# Nanobody variants against bacterial ATP synthase subunit delta

Target, bacterial ATP synthase subunit delta: MRDIRVATRYAGALLESAHELGVVDAVAESYAAVLAIVKDRRDLGIFIESPQVATQEKKDLLRNVFGEQVEPVLLHFFYLLLDKNRIENTGDIGEVFARLVEAERGVIRAQVVTAIDLPADLEEQLGARLNEITGKTVIMEKCVDHAVIGGVKVTLGDKVLDGTVRTNLDLLRKTLEKVPVR

Starting nanobody: EVQLVESGGGVVQPGGSLRLSCAASGFTLSSSYMYWYRQAAGIERELIAYILTDLYIDYVDSVKGRFTISRDNSENTMYLQMNSLRAEDTGLYYCARLLMDDDDDDDNDDAFHHWGQGTLVTVSS

Backbone model:
Amino acid sequence: MRDIRVATRYAGALLESAHELGVVDAVAESYAAVLAIVKDRRDLGIFIESPQVATQEKKDLLRNVFGEQVEPVLLHFFYLLLDKNRIENTGDIGEVFARLVEAERGVIRAQVVTAIDLPADLEEQLGARLNEITGKTVIMEKCVDHAVIGGVKVTLGDKVLDGTVRTNLDLLRKTLEKVPVR
Amino acid sequence: EVQLVESGGGVVQPGGSLRLSCAASGFTLSSSYMYWYRQAAGIERELIAYILTDLYIDYVDSVKGRFTISRDNSENTMYLQMNSLRAEDTGLYYCARLLMDDDDDDDNDDAFHHWGQGTLVTVSS
């Protein structure tokens, strides 16, 4: 739990800086790219998190590996994390930052489990319906499970839904209802 | 001056419901990252839920599906709807606001938040 408080603080600060510089989208893309590279190259993560490596060596590595690929404000943000001994929180910070940026864009994620693989036209109709119900942009994370009851199961991640959104999603499982229940 | 005032606590039977309120003054609640904590006797405060934006709300596993955060920006108030209450939910409930100043660079997380005084929730048969 302490890690979420740290992650929220640093992600919020990064977002404020990115807004002031007008580079929010570029920072979000840069951060996602860095996390993908570190996930693929475990040796980078081990080196950066090692207490045996001097801070300046870690900064030099970050500059050499990412310096041309990321926004300067993000590179300097990683230097700050190193100086504050928070580099181990980089993943959590990035997750919170990405979620904050998505929220500003009115983007939410939905897990969509269907009994059959959806044809493209039904997928578009479901996406359009989810957008209409939520009033937001919904990114569908799709999965097929032949055991699903009612032919479709939609969850907006593991997050709390307001009553209007949840009610409309329950009705969507019947595929034909447009009227909110509540 | 920044103040957070929790209310709505009380005594309730298992399976019952309560709605807690966190009234904020001295800052705009809708532009702040807000948290709910609880503290059972003899235990450290534990984070249970938080709201960073209206589209970014999360809960710890032990309360997920039973507790719901909301806020009313016109009243500058955050709420915690608690359903299906259990004996282990007994405790003093606090709301907190994340501080964004330079003094919060140490590992003591209690220095990061403005805290309310708490409201007591007792779940007993």
């Amino acid at each position: 739990m302490r890690d979420i408080r740290v992650a929220t603080r640093y992600a919020g600060a990064l977002l404020e800086s990115a807004h002031e510089l007008g580079v929010v989208d570029a920072v979000a893309e840069s951060y996602a790219a860095v996390l993908a590279i570190v996930k693929d190259r475990r040796d980078l993560g081990i080196f950066i998190e090692s207490p045996q490596v001097a801070t300046q060596e870690k900064k030099d590595l970050l500059r050499n590996v990412f310096g041309e690929q990321v926004e300067p404000v993000l590179l300097h943000f990683f230097y700050l994390l190193l100086d504050k001994n928070r580099i181990e929180n980089t993943g959590d910070i990035g997750e919170v930052f990405a979620r904050l940026v998505e929220a500003e864009r009115g983007v939410i994620r939905a897990q969509v489990v269907t009994a059959i693989d959806l044809p493209a036209d039904l997928e578009e109709q479901l996406g359009a319906r989810l957008n209409e119900i939520t009033g937001k942009t919904v990114i569908m994370e799709k999965c097929v499970d032949h055991a699903v009851i009612g032919g479709v199961k939609v969850t907006l991640g593991d997050k709390v839904l307001d009553g209007t959104v949840r009610t409309n999603l329950d009705l969507l499982r019947k595929t034909l209802e447009k009227v909110p229940v509540r | 001056e920044v103040q957070l005032v929790e209310s709505g606590g009380g005594v309730v039977q298992p399976g019952g419901s309560l709605r807690l309120s966190c009234a904020a003054s001295g800052f705009t609640l809708s532009s702040s990252y807000m948290y709910w904590y609880r503290q059972a006797a003899g235990i450290e405060r534990e984070l249970i839920a938080y709201i960073l934006t209206d589209l970014y709300i999360d809960y710890v596993d032990s309360v997920k599906g039973r507790f719901t955060i909301s806020r009313d920006n016109s009243e500058n108030t955050m709420y915690l709807q608690m359903n299906s209450l259990r004996a282990e939910d007994t405790g003093l409930y606090y709301c907190a606001r994340l501080l964004m100043d330079d003094d919060d660079d140490d590992d003591n997380d209690d220095a990061f938040h403005h805290w309310g005084q708490g409201t007591l929730v007792t779940v007993s048969s």

All structures and effects on binding were computed predictions, not measurements.

## 1. Position 112

Tryptophan in place of the binder's Phe112 was predicted to compromise affinity. The phenylalanine, in CDR3, had rested against target Arg9. The variant could not be placed reliably on the target, so contacts offered no explanation.

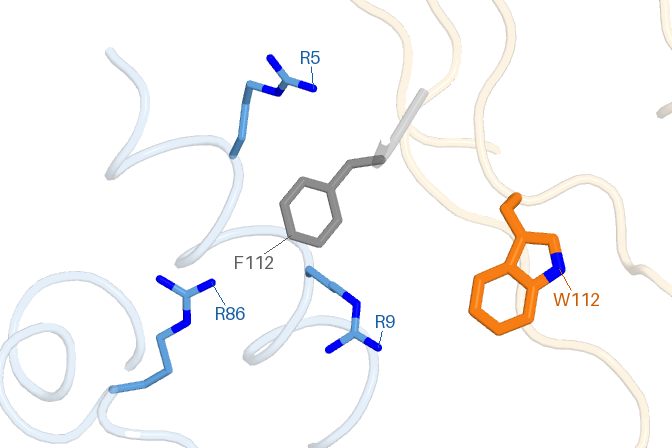
Tryptophan (orange) in place of Phe112 (gray), overlaid on the earlier pose, with target Arg5, Arg9 and Arg86 (blue). Dashes in these pictures mark polar contacts in a single prediction; the description keeps to bonds found in a majority of the models.

## 2. Position 56

Leucine in place of Tyr56 had an unfavorable predicted effect on binding. This CDR2 tyrosine had covered target Val96, Arg99 and Leu100. No dependable binding geometry emerged with leucine, perhaps because that helical patch needed a broad ring.

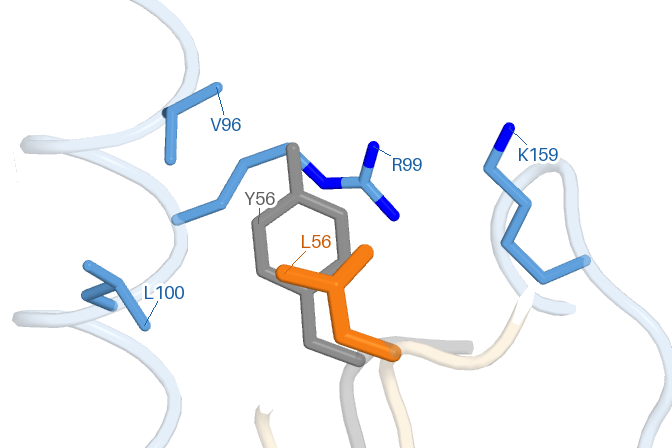
Leucine in place of Tyr56, with target Val96, Arg99 and Leu100.

## 3. Position 58

Given asparagine in place of Asp58, the variant was expected to fall short of the starting nanobody in binding. The change removed a CDR2 charge that had no stable target partner. The resulting pose was uncertain, and the loss went unexplained.

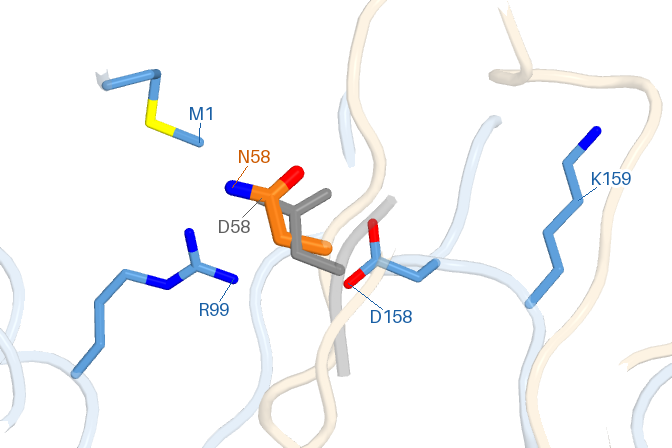
Asparagine in place of Asp58, with target Arg99, Asp158 and Lys159.

## 4. Positions 58 and 100

Tyrosine in place of Asp58 and tryptophan in place of Met100 lowered predicted affinity. In CDR3, Met100 had lain over target Gly12, where the absence of a side chain allows close approach. Tryptophan may have fitted poorly there, but the pose was unreliable and neither change was isolated.

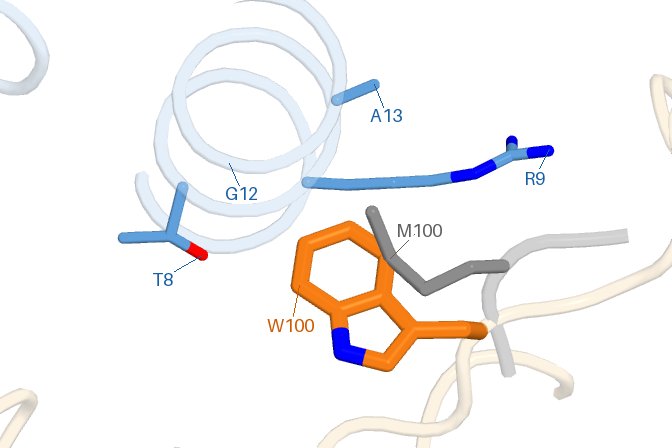
Tryptophan in place of Met100, with target Thr8, Arg9, Gly12 and Ala13.

## 5. Position 113

Phenylalanine in place of His113 was computed to favor binding. Both CDR3 rings touched target Arg5, but phenylalanine plausibly offered a better face for arginine's flat, charged end. Elsewhere, binder Asp58 gained a salt bridge to target Arg99 and binder Phe112 reached target Val6, although binder Asp109 approached the like-charged target Asp3. This variant became the working design.

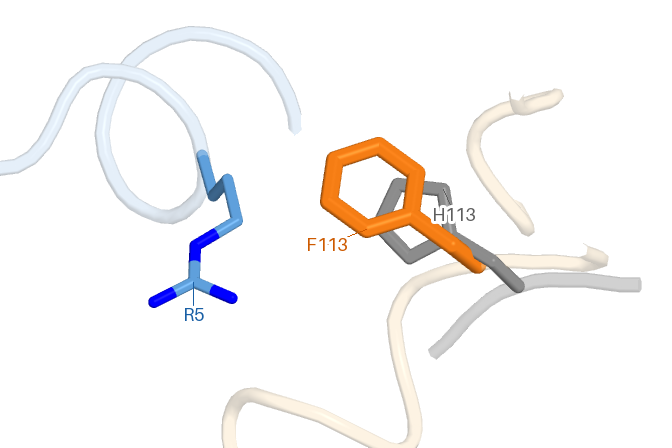
Phenylalanine in place of His113, with target Arg5.

## 6. Position 55

With phenylalanine in place of Leu55, binding was expected to trail that of the working design. The CDR2 leucine had nestled among target Ala103, Gly106, Ile108 and Lys136. Phenylalanine kept only Ile108, adding target Leu156 and a backbone hydrogen bond to target Arg99. Binder Leu52 and Tyr56 both lost target Leu100, suggesting that the larger side chain displaced its neighbors.

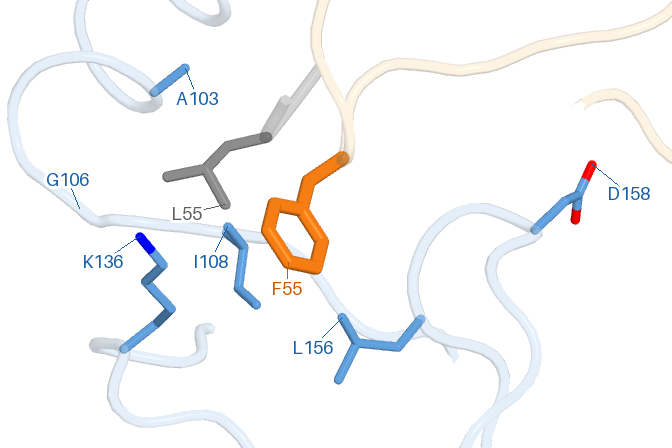
Phenylalanine in place of Leu55, with target Ala103, Gly106, Ile108 and Leu156.

## 7. Positions 57, 104 and 109

Leucine in place of Ile57, glycine in place of Asp104 and proline in place of Asp109 boosted predicted affinity. In CDR2, Leu57 kept target Val160 and added target Asp158. In CDR3, Pro109 still touched target Arg5 but put no negative charge beside target Asp3.

These gains may have outweighed the costs: Gly104 gave up a salt bridge to target Lys84, and binder Asp58 traded its bridge to target Arg99 for proximity to the acidic target Asp158. No single change could be credited, and all three entered the working design.

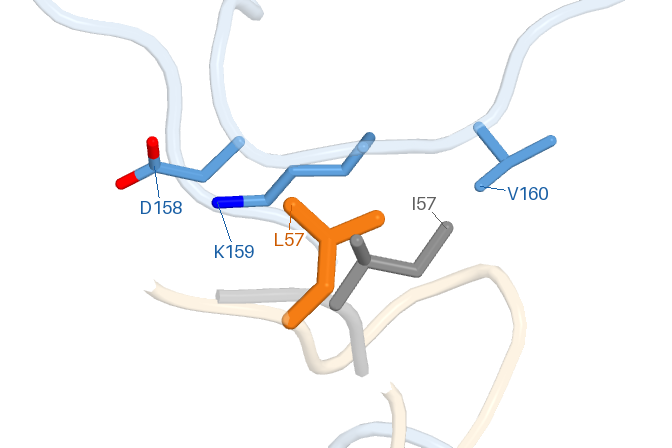
Leucine in place of Ile57, with target Asp158, Lys159 and Val160.

## 8. Positions 57, 109 and 113

Threonine in place of Leu57, aspartate in place of Pro109 and leucine in place of Phe113 had a strongly unfavorable predicted effect. Thr57 exchanged target Asp158 and Val160 for Gly157. Binder Asp109 formed a salt bridge with target Arg86 but again sat near target Asp3. Leu113 still met target Arg5, while binder Phe112 no longer did. Renewed repulsion and reduced aromatic packing may both have contributed.

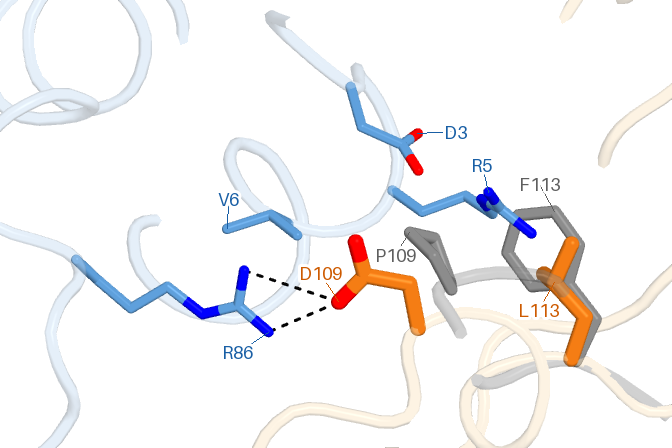
Aspartate in place of Pro109 and leucine in place of Phe113, with the earlier binder overlaid on the new pose beside target Asp3, Arg5 and Arg86.

## 9. Positions 35 and 57

Given asparagine in place of Tyr35 and aspartate in place of Leu57, expected binding fell far below that of the working design. Tyr35, in CDR1, had touched target Ile4 and hydrogen-bonded to target Thr8. Asparagine may have been too short to do either, and Asp57 may have repelled target Asp158, but no trustworthy pose was available to check.

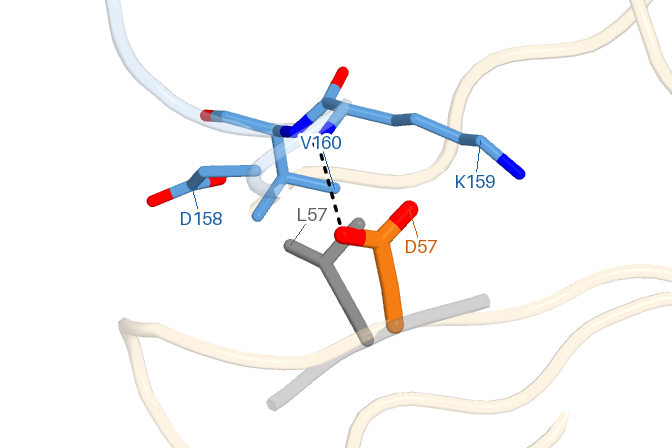
Aspartate in place of Leu57, with target Asp158, Lys159 and Val160.

## 10. Positions 55, 98 and 106

Serine in place of both Leu55 and Leu98, with glutamine in place of Asp106, sharply reduced predicted affinity. Ser55 traded its packing for a hydrogen bond to target Lys136. In CDR3, Ser98 lost target Thr8 and only grazed Arg9. Gln106 kept a backbone hydrogen bond to target Arg86 but lost the salt bridge to target Lys84. The new polar contact apparently could not repay these losses.

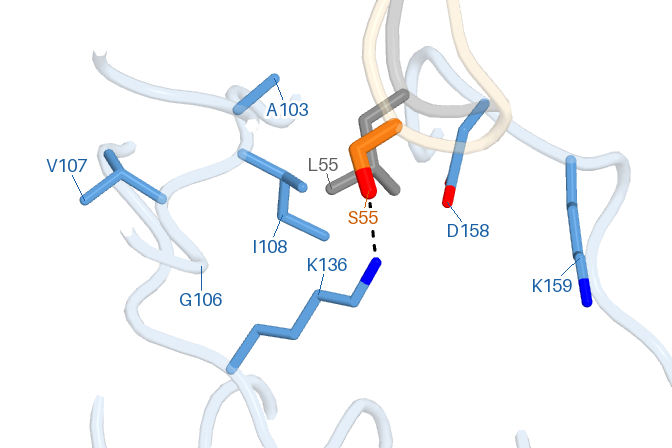
Serine in place of Leu55, with target Ala103, Gly106, Ile108 and Lys136.

## 11. Position 57

Histidine in place of Leu57 was modelled as highly unfavorable for binding. Leucine had lain against target Asp158 and Val160, whereas histidine scarcely reached Asp158. The loss came even though binder Asp58 no longer sat near that acid, suggesting that nonpolar packing at position 57 mattered.

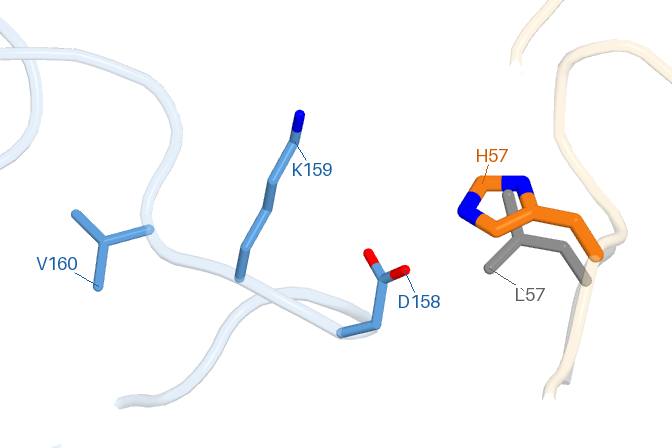
Histidine in place of Leu57, with target Asp158, Lys159 and Val160.

## 12. Positions 99 and 112

Given proline in place of Leu99 and tryptophan in place of Phe112, the variant was expected to surpass the working design in binding. Pro99, like the leucine, only brushed target Arg9. Trp112 kept target Val6 and Arg9 but released Arg5. Binder Tyr33 and Met100 gained target Thr8 and Arg9, respectively.

Tryptophan alone had fared worse in variant 1, so the proline or the earlier changes may have shaped CDR3 to accommodate it. Both changes joined the working design.

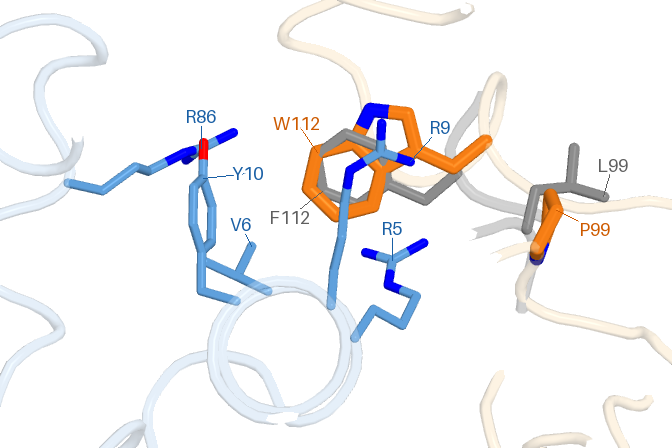
Tryptophan in place of Phe112 and proline in place of Leu99, with target Arg5, Val6 and Arg9.

## 13. Positions 56, 109 and 113

Phenylalanine in place of Tyr56, glutamate in place of Pro109 and aspartate in place of Phe113 severely compromised predicted affinity. Phe56 preserved the tyrosine's contacts. Glu109 made only glancing contacts, and Asp113 replaced ring packing with a salt bridge to target Arg5. Binder Tyr35 also lost its hydrogen bond to target Thr8. Charge pairing seemed a poor substitute for packing around the arginine, though the changes were not separated.

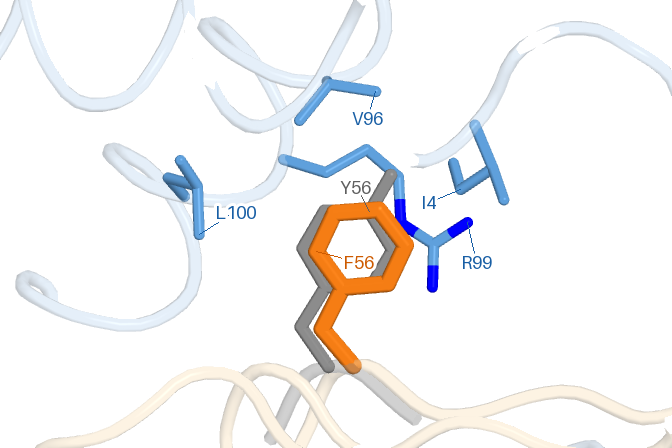
Phenylalanine in place of Tyr56, with target Val96, Arg99 and Leu100.

## 14. Positions 55, 59 and 112

Valine in place of Leu55, histidine in place of Tyr59 and leucine in place of Trp112 had a markedly unfavorable computed effect. Val55 lost target Gly106, Leu112 lost target Val6, and His59 in CDR2 hardly met the target. The pose shifted, with binder Asp106 gaining a hydrogen bond to target Tyr10 while binder Met100 lost target Arg9 and Ala13. The smaller side chains probably filled their sites less well.

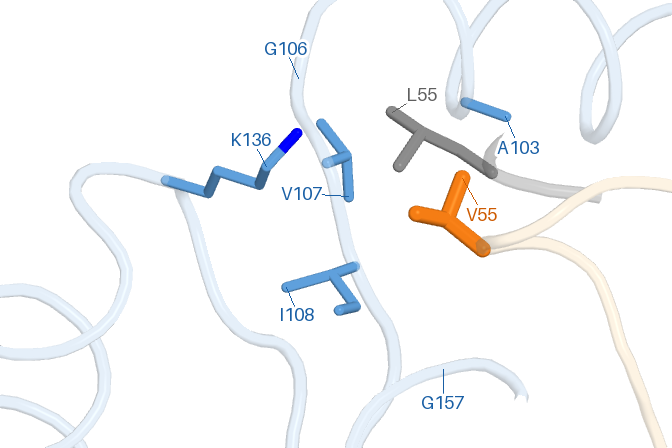
Valine in place of Leu55, with target Ala103, Gly106 and Ile108.

## 15. Positions 50 and 107

With glutamine in place of Tyr50 and phenylalanine in place of Asp107, the variant was expected to bind far less well than the working design. Gln50, in CDR2, retained little of the ring's contact with target Ile4. Phe107, in CDR3, lost the backbone hydrogen bond to target Arg86, and binder Tyr35 lost its bond to target Thr8. A restored salt bridge from binder Asp58 to target Arg99 apparently did not compensate.

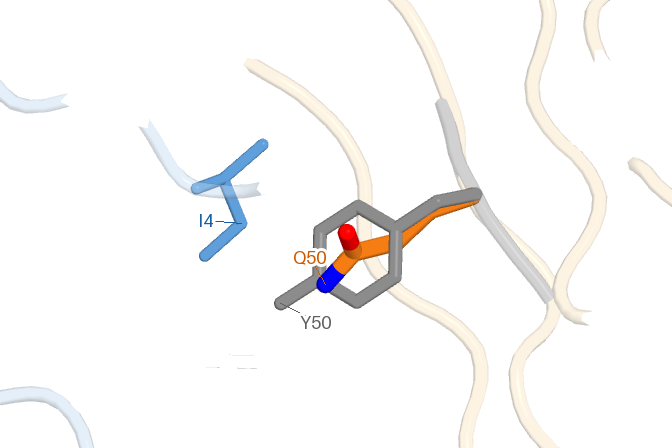
Glutamine in place of Tyr50, with the earlier binder overlaid on the new pose beside target Ile4.

## 16. Positions 104, 109 and 113

Isoleucine in place of Gly104, glutamate in place of Pro109 and glutamine in place of Phe113 greatly weakened predicted affinity. Ile104 gained target Tyr10 and Ala13, while binder Met100 lost Ala13. Glu109 paired with target Arg86 but lay near target Asp3, and Gln113 touched and hydrogen-bonded to target Arg5. Repulsion and the loss of the proline and aromatic rings may have outweighed the new contacts.

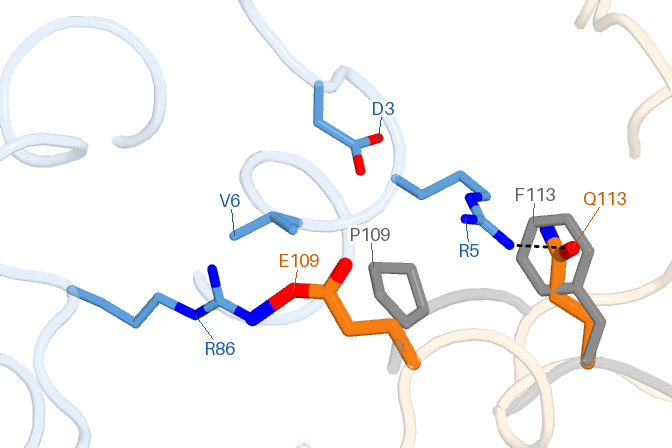
Glutamate in place of Pro109 and glutamine in place of Phe113, with target Asp3, Arg5 and Arg86.

## Final design and predicted preferences

Variant 12 was the best overall, with far better predicted binding than the start. It carried Leu57, Pro99, Gly104, Pro109, Trp112 and Phe113, and its interface was modelled with confidence.

Final nanobody: EVQLVESGGGVVQPGGSLRLSCAASGFTLSSSYMYWYRQAAGIERELIAYILTDLYLDYVDSVKGRFTISRDNSENTMYLQMNSLRAEDTGLYYCARLPMDDDGDDDNPDAWFHWGQGTLVTVSS

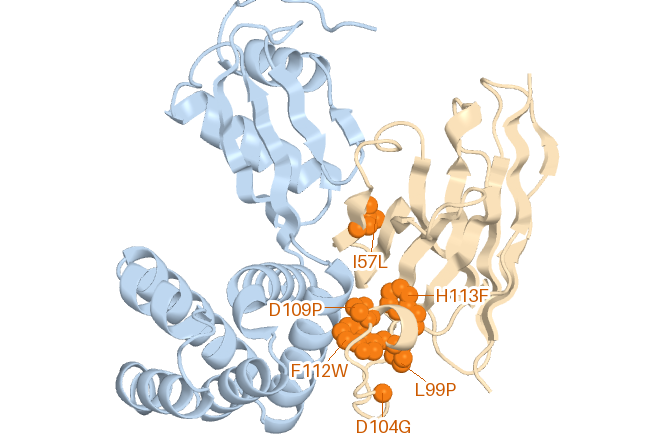
The final complex, with the target pale blue, the binder pale orange and the changed side chains as orange spheres.

The predictions favored broad packing along the target helix from Ile4 to Ala13. Binder Pro109 and aromatic Phe113 lay against target Arg5, while binder Asp110 supplied its salt bridge. The binder's large nonpolar Leu98, Met100 and Trp112 gathered around target Arg9. Its Tyr33, Tyr35 and Tyr50 lined the same helix, with Tyr35 hydrogen-bonded to target Thr8, and binder Asp107 added a backbone hydrogen bond to target Arg86.

In CDR2, the predictions favored leucine at 55 against target Ala103, Gly106 and Ile108, and an aromatic ring at 56 over target Val96, Arg99 and Leu100. They also preferred leucine to polar residues at 57, although it was not among the final design's main contacts.

They disfavored variants that put an acid at 109 near target Asp3, resized Leu55, or traded nonpolar packing for polar contacts, even when new salt bridges or hydrogen bonds formed. Many of these preferences came from combined changes, and position 112 suggested that a side chain's value could depend on the rest of the binder.